Client: The target is a thiol-disulfide isomerase or thioredoxin from Hymenobacteraceae, possibly a single domain of it.

Target sequence: MTITESNDNDLRRLIFEKEKVVVKFVEEACPVCKTLAPAFARFSADPTFSDITFVRMNASENPVSSKEVKMTGTPFFAIYRNGTLVDCGIISTEAGLEELLLRLK

Starting nanobody: EVQLVESGGGLVQPGGSLRLSCAASGFTISDFNMSWVRQAPGKGLEWIGEIFSDGEIFYNPSLKSLVTISRDNSKNTLYLQMNSLRAEDTATYYCTARGFDEEGGIYFKNYWGQGTTVTVSS

This is the structural model for those sequences.
């Protein structure tokens, strides 16, 4: 189980070096972010998604990355394949998160 | 055909300055978020900074005092000014363009140049 904490300086490296990346943008006062954290962690350890790099970022501390995906709220998820943003949006359920991860596969 | 072509690289002495250019064709750079990244030999990519379509500029804090990003929309060209160059600034420098596909919703295009090599050496 490996979830990488990233930032504006390092995310560009990650999305170009790793084939498949999912980024979870969170904020300090975000109850849904906390509710989804166990599911995000569980998916990061799931063999089905072993080829996906799981990343977490604080949205308010990382304005470049947040602005680039036009973040509208939290928890916000973005999936990248080979450095290209494939899909992103607010996801508030475990089922929605799983569906996003399957789209990256 | 979309193309980004970096130029201005070469051999430069420590303490010197260099301006890199990135000429874009096939799209309008002011519609995109434009960035510079570099890769030193045997190292991973390092983000230098980004100028957003609205003109806002962000820099890697560790490089902020050494670099300046600008663009000339009339020439469709992005620039990177580098000052006080050191041996560790030896790298291949790339420009990239990222923009949203308005018809496709939230997907965005990601274009890369071929890179231009800067060598800082006595």
């Amino acid at each position: 189980m490996t979830i990488t904490e990233s930032n504006d300086n390092d995310l560009r490296r990650l999305i170009f070096e790793k084939e498949k990346v999912v980024v979870k943008f969170v904020e300090e006062a975000c109850p849904v972010c906390k509710t989804l954290a166990p599911a995000f962690a569980r998916f990061s350890a799931d063999p089905t998604f072993s080829d996906i790099t799981f990343v977490r970022m604080n949205a308010s501390e990382n304005p470049v990355s947040s602005k680039e995906v036009k973040m509208t709220g939290t928890p916000f998820f973005a999936i990248y394949r080979n450095g290209t943003l494939v899909d992103c949006g607010i996801i508030s359920t475990e089922a929605g998160l799983e569906e996003l991860l399957l789209r990256l596969k | 055909e979309v193309q980004l072509v970096e130029s201005g690289g070469g051999l430069v002495q420590p303490g010197g300055s260099l301006r890199l250019s990135c000429a874009a064709s096939g799209f309008t750079i002011s519609d995109f978020n434009m960035s510079w990244v570099r890769q030193a030999p045997g190292k991973g990519l390092e983000w230098i900074g980004e100028i957003f379509s609205d003109g806002e500029i962000f820099y890697n804090p560790s490089l902020k005092s050494l670099v300046t990003i600008s663009r000339d929309n009339s020439k469709n060209t992005l620039y990177l000014q580098m000052n006080s160059l050191r041996a560790e600034d030896t790298a291949t420098y790339y420009c990239t363009a990222r923009g949203f596909d308005e018809e496709g919703g939230i997907y965005f295009k990601n274009y890369w140049g071929q890179g231009t090599t800067v060598t800082v050496s006595s």

Where does the nanobody sit?

Consultant: Across target helices bearing R12, F16, V64, K67 and E68, and a strand around L85. Numbering is sequential along each chain, with no antibody scheme. Every structure and outcome here is computed, and none comes from measurement. The baseline is the best design so far.

Client: The first design has E56→D and N110→T. Binder E56 forms a salt bridge with target K67, while binder N110 touches target F16 and hydrogen-bonds to the G83 backbone. Is this a weaker or stronger partner?

Consultant: Weaker, the predictions suggest, so the start remains the baseline. No reliable pose emerges, leaving no contacts to explain the loss.

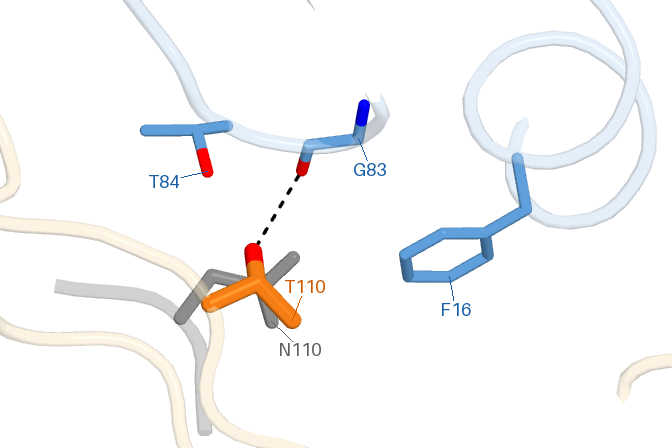
N110→T near target F16, G83 and T84, with the old side chain gray, the new one orange and target residues blue. Each close-up shows one of several predicted models, with close polar atoms joined by dashes; the discussion ignores those that don't recur across predictions.

Client: Take F58→M in CDR2 and I106→G in CDR3. F58 rests on target P63 and V64, and I106 on target D87. Are these gain-of-affinity edits?

Consultant: Yes, predicted affinity improves, and both enter the baseline. The pose shifts: M58 meets target D8 and N9, while G106 has no stable contact. Binder N33 gains a hydrogen bond to target E68, and binder S35 and V37 reach target F16. That reseating may explain the gain, though neither edit is isolated.

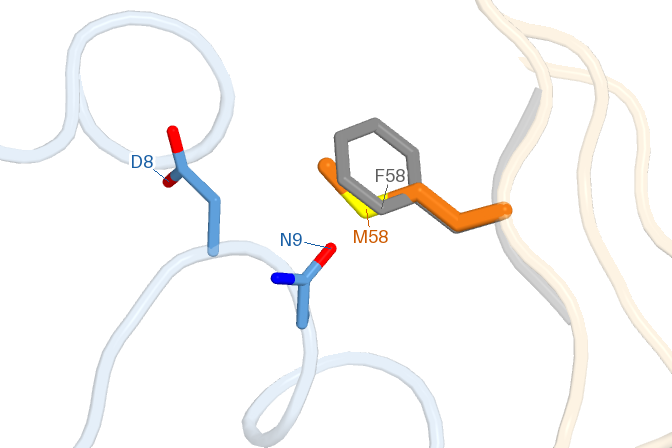
F58→M near target D8 and N9, with the old binder laid onto the new pose.

Client: Binder G99 has no lasting contact, and N110 now touches target T84 and hydrogen-bonds to the L85 backbone. With G99→S and N110→Q, would the binder hold on more firmly?

Consultant: No, less firmly in the model, so neither is kept. S99 still finds no steady partner, and Q110 touches T84 without the backbone bond. Binder N33 also loses its bond to target E68, which may contribute.

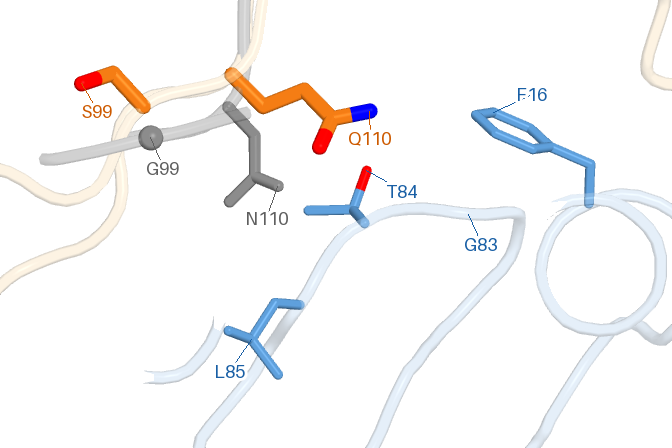
N110→Q and G99→S with target F16, G83, T84 and L85.

Client: Now N110→Q comes with R98→L. Binder R98 touches target F16 and salt-bridges to E68, but lies near the target's positive R12. Should this count as a gain-of-binding design?

Consultant: Yes, it gains predicted binding and becomes the baseline. L98 lies against target E68, while Q110 touches target T84 and L85 and keeps the backbone bond. Removing repulsion from R12 plausibly outweighs the lost salt bridge. Since Q110 appears in both a loss and a gain, its own value is uncertain.

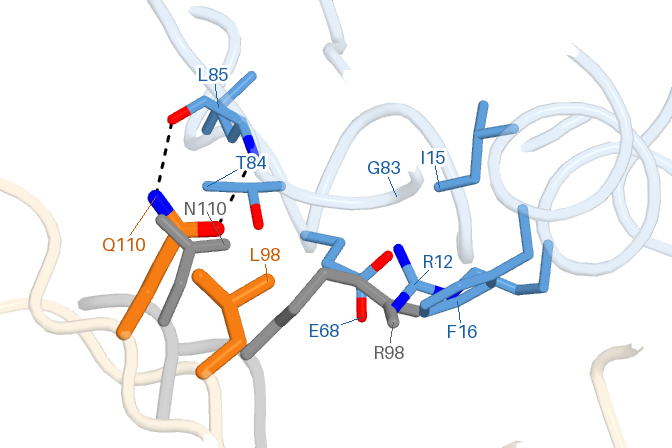
R98→L and N110→Q with target R12, F16, E68, T84 and L85.

Client: Next are F52→T and the reversal M58→F. F52 sits against target V64, and M58 against target D8. Is this worse at binding than the baseline?

Consultant: No, it is predicted to be better, and both edits carry forward. F58 covers V64, which T52 only grazes. Binder D54 gains a salt bridge to target K67, and binder E50 settles against target R12. A smaller residue at 52 may let CDR2 fit more closely.

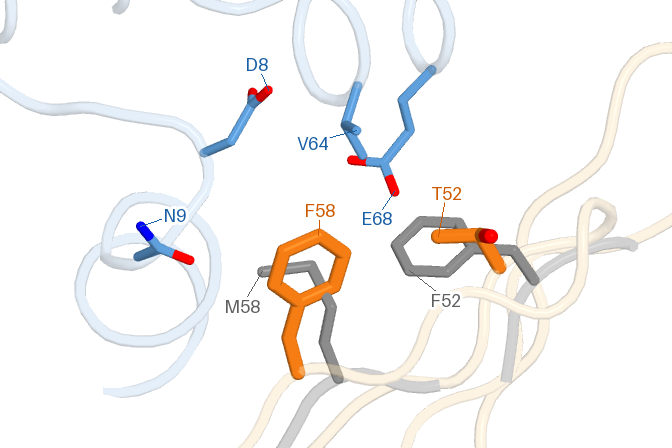
M58→F and F52→T with target D8, N9, V64 and E68.

Client: What about S35→D and F108→V? S35 touches target F16, and F108 spans target V69, K70, L85 and C88. Weaker or stronger?

Consultant: Weaker, by prediction, so the baseline stands. V108 reaches only V69 and L85, and D35 puts a charge against nonpolar F16. Either could be costly.

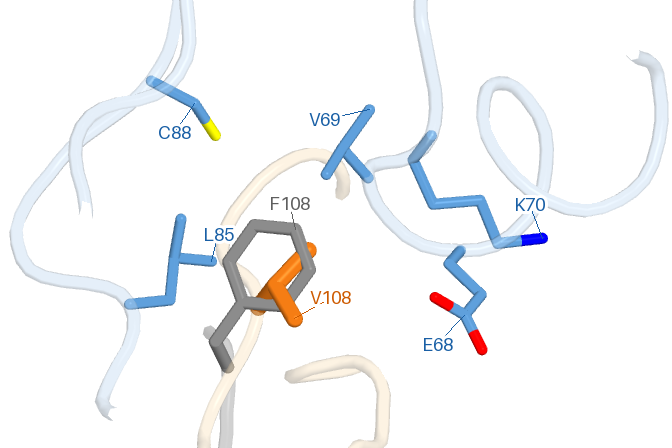
F108→V beside target V69, K70, L85 and C88.

Client: Another design pairs E56→P with F108→Y. E56 now just brushes target V64, while F108 covers that same patch. Does affinity rise?

Consultant: No, predicted affinity falls sharply. Y108 hydrogen-bonds to the target V69 backbone and keeps V69, L85 and C88, but loses K70. P56 has no stable contact. Proline may strain CDR2, or the hydroxyl may be costly to bury; the contacts cannot settle which.

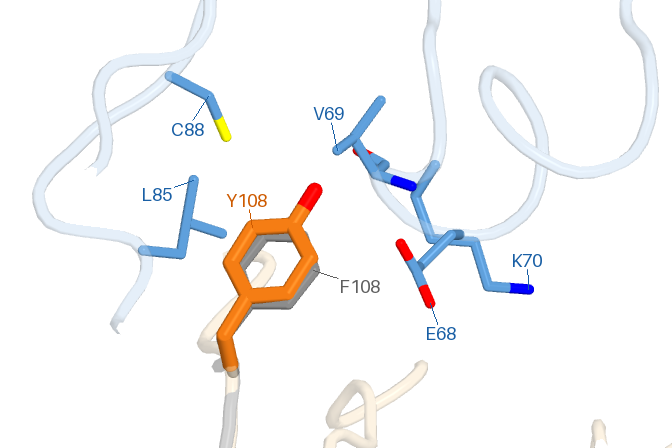
F108→Y beside target V69, K70, L85 and C88.

Client: Binder E50 salt-bridges to target R12, though it lies near the negative target E68, and binder F58 covers target V64. Would E50→Y with F58→N give a firmer hold?

Consultant: No, the modelled hold is far looser. The pose shifts, and neither new residue keeps a steady contact. Losing both a charge pair and an aromatic contact probably unseats CDR2.

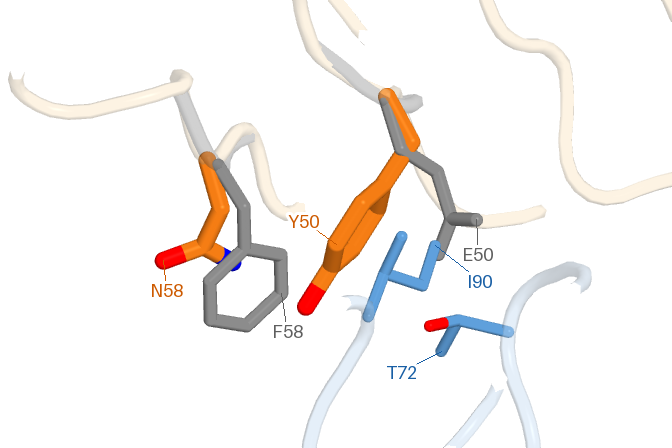
E50→Y and F58→N with target T72 and I90, the old binder laid onto the new pose.

Client: Suppose E50→Y, replacing that partner of target R12, comes with S35→M, where serine touches target F16. Is that a gain-of-binding design?

Consultant: No, it loses much of its predicted binding and has no dependable pose. Both designs with Y50 fare badly, suggesting that the salt bridge matters, although each carries a second edit.

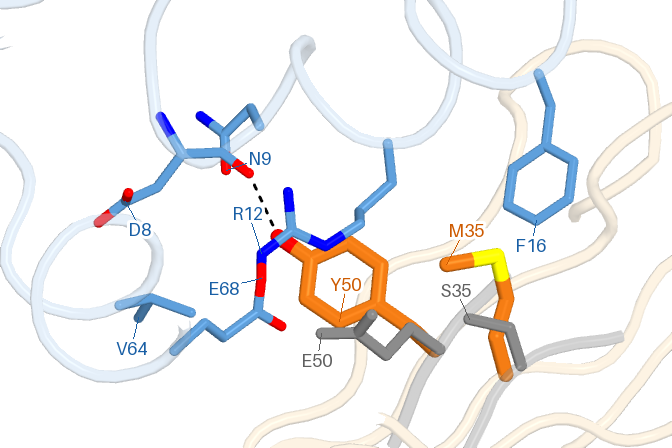
E50→Y and S35→M with target R12, F16, V64 and E68.

Client: Consider T52→F and S53→D. T52 grazes target V64, and S53 has no regular partner. Is this worse than the baseline?

Consultant: Yes, its computed binding is far worse. F52 reaches target V64, K67 and E68, but the pose moves and binder N33 loses its bond to E68. The ring's added contacts may come at the expense of the wider fit, and the new charge at 53 could also matter.

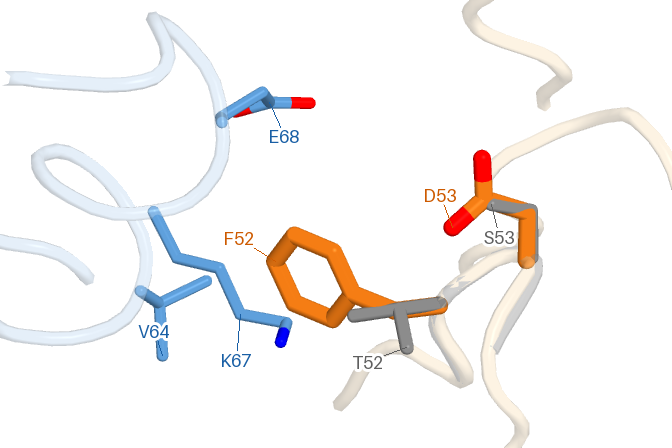
T52→F and S53→D with target V64, K67 and E68, the old binder laid onto the new pose.

Client: And T52→R with Q110→M? T52 skims target V64, while Q110 touches target T84 and L85 and bonds to the L85 backbone. Is this a weaker or stronger partner?

Consultant: Much weaker, the model suggests, with no trustworthy pose. Methionine cannot replace the amide's hydrogen bonding, and arginine adds bulk and positive charge near target K67. Both are possible causes.

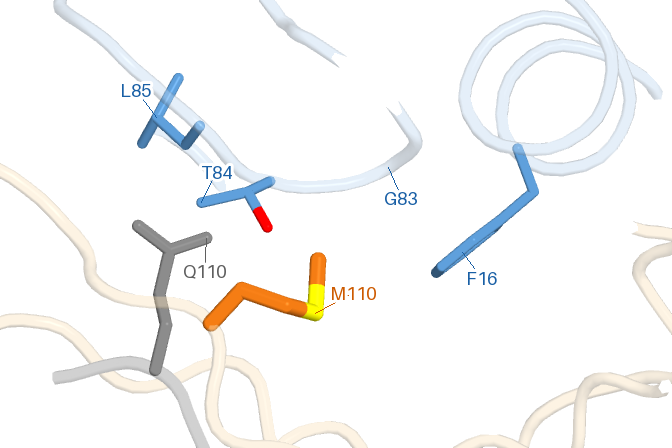
Q110→M near target F16, G83, T84 and L85, with the variant laid onto the earlier pose.

Client: Next come E102→D and F108→R. E102 hardly reaches target K70, and F108 lies over target V69, K70, L85 and C88. Are these gain-of-affinity edits?

Consultant: No, they reduce predicted affinity. D102 salt-bridges to K70, and R108 salt-bridges to target D87 and bonds to the V86 backbone. Yet R108 gives up V69 and K70, so the new polar links apparently fail to repay the ring's packing.

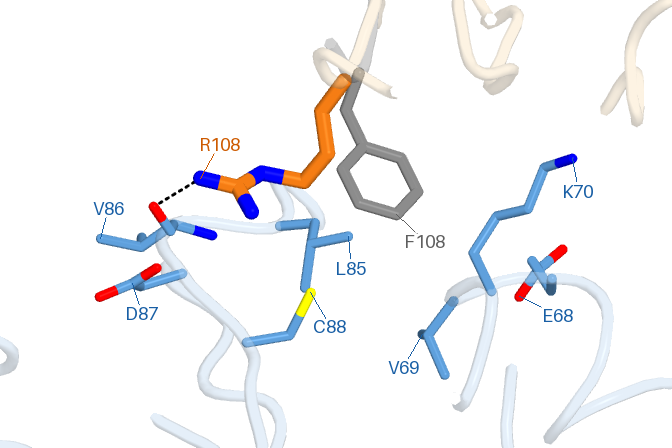
F108→R among target V69, K70, L85, V86, D87 and C88.

Client: Binder T96 only brushes target F16. With T96→I, plus F108→G at the ring covering target V69 and L85, would the binder grip more firmly?

Consultant: No, far less firmly, by prediction. I96 does press against F16, but G108 scarcely meets its patch, and the bridge from binder D54 to target K67 disappears. Removing the ring is the likeliest cause.

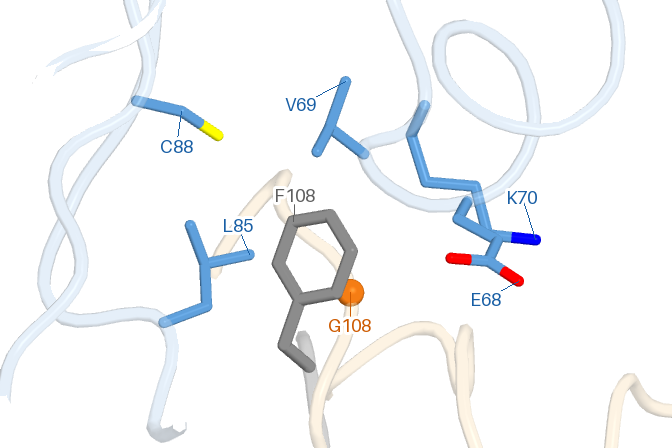
F108→G beside target V69, K70, L85 and C88.

Client: Then take T96→W and Q110→L, changing that light contact with target F16 and the residue bonded to target L85. Should this count as gaining binding?

Consultant: No, a large loss is predicted, and no convincing pose forms. Leucine's side chain cannot hydrogen-bond, and tryptophan may crowd F16.

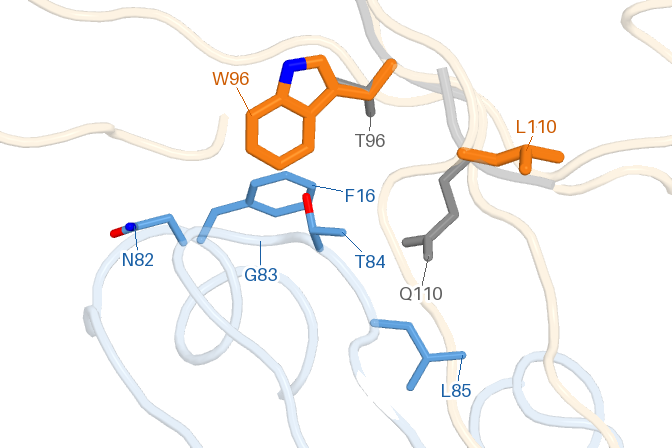
Q110→L and T96→W near target F16, T84 and L85, with the variant laid onto the earlier pose.

Client: How about F58→Y and Q110→I? F58 rests on target V64, and Q110 lies along target T84 and L85. Is binding worse than the baseline's?

Consultant: Yes, it is predicted to be far worse, again without a reliable pose. Methionine, leucine and isoleucine at 110 all accompany this result, which points to a need for the polar amide without proving it.

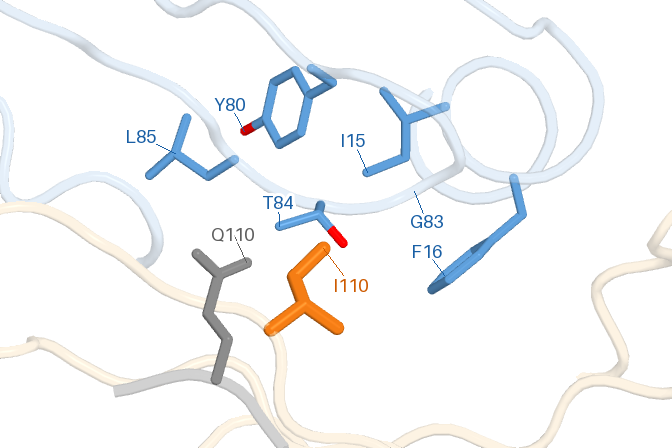
Q110→I near target F16, G83, T84 and L85.

Client: Now N33→S and E56→D. N33, in CDR1, hydrogen-bonds to target E68, and E56 grazes target V64. Weaker or stronger?

Consultant: Apparently neither: predicted binding is about the same, and the baseline stays. S33 preserves the E68 bond, while D56 has no steady contact. The pair is probably tolerated because that bond survives and position 56 has little to lose.

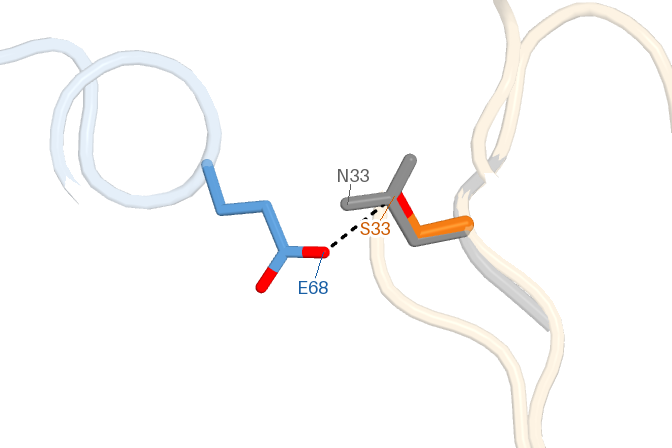
N33→S beside target E68.

Client: F58→Y also comes paired with Y107→L. F58 touches target V64, and Y107 has no persistent contact. Does this pair improve affinity?

Consultant: No, it lowers computed affinity. Y58 retains V64 and L107 remains unengaged, but the pose shifts. Binder N33 loses its bond to target E68, and binder W47 and N60 lose theirs to target E17. Those losses may explain the decline, though the local contacts do not explain the shift.

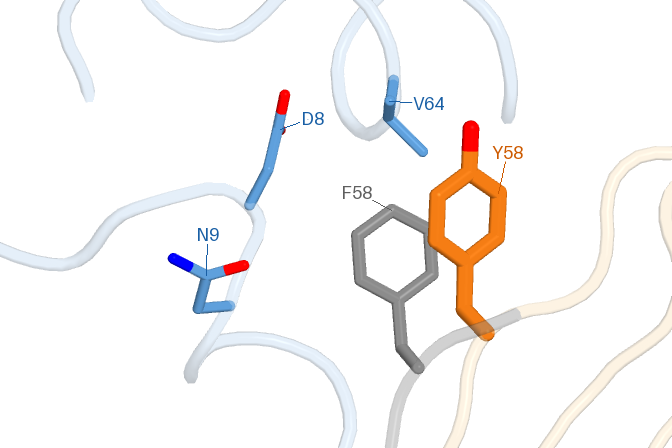
F58→Y near target D8, N9 and V64.

Client: Take E102→Y and F108→M. E102 brushes target K70, and F108 contacts target V69, K70, L85 and C88. Is this a gain-of-binding design?

Consultant: No, it loses predicted binding. Y102 still only brushes K70, while M108 keeps V69, K70 and L85 but misses C88. A flexible nonpolar chain seems an incomplete substitute for the flat ring.

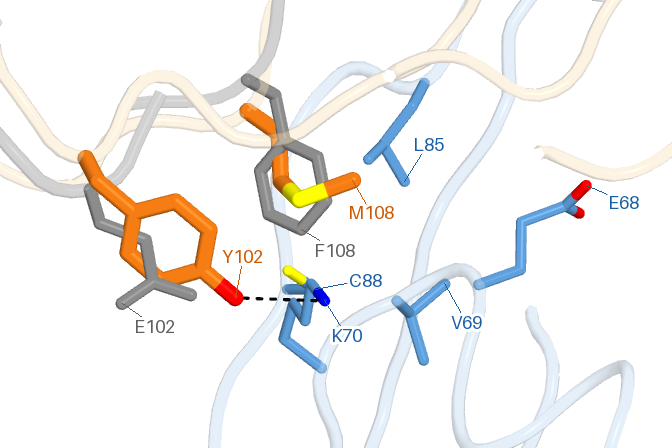
F108→M and E102→Y with target V69, K70, L85 and C88.

Client: Which design is best overall?

Consultant: The one carrying F52→T, R98→L, I106→G and N110→Q, with F58 restored. It is predicted to bind far better than the start, and its modelled interface is confident.

Final sequence: EVQLVESGGGLVQPGGSLRLSCAASGFTISDFNMSWVRQAPGKGLEWIGEITSDGEIFYNPSLKSLVTISRDNSKNTLYLQMNSLRAEDTATYYCTALGFDEEGGGYFKQYWGQGTTVTVSS

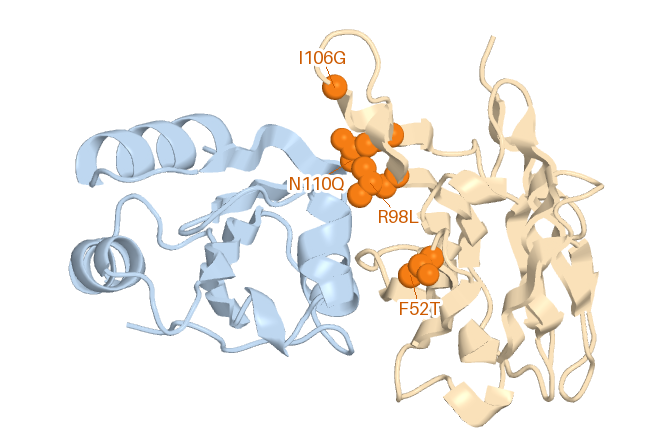
The whole final complex, with the target pale blue, the binder pale orange and side chains that differ from the start as orange spheres.

Client: So what does this target want from a binder?

Consultant: Because the edits come in pairs, single-position lessons are inferences. In CDR3, the predictions favor phenylalanine at 108 over target V69, K70, L85 and C88, an amide at 110 bonding to the target L85 backbone, and neutral leucine at 98 in place of a positive charge near target R12.

Along the helices, they favor binder E50 and D54 pairing with target R12 and K67 respectively, binder F58 on target V64 with a small residue at 52, and a hydrogen-bond donor at 33 for target E68. The binder's framework residues V37, W47 and W112, never edited, supply nonpolar surface around target F16.

They disfavor replacing binder F108 or E50, making 110 nonpolar, enlarging 52, or putting tyrosine at 58. Extra salt bridges or contacts do not ensure better predicted binding when existing packing and hydrogen bonds are lost in exchange.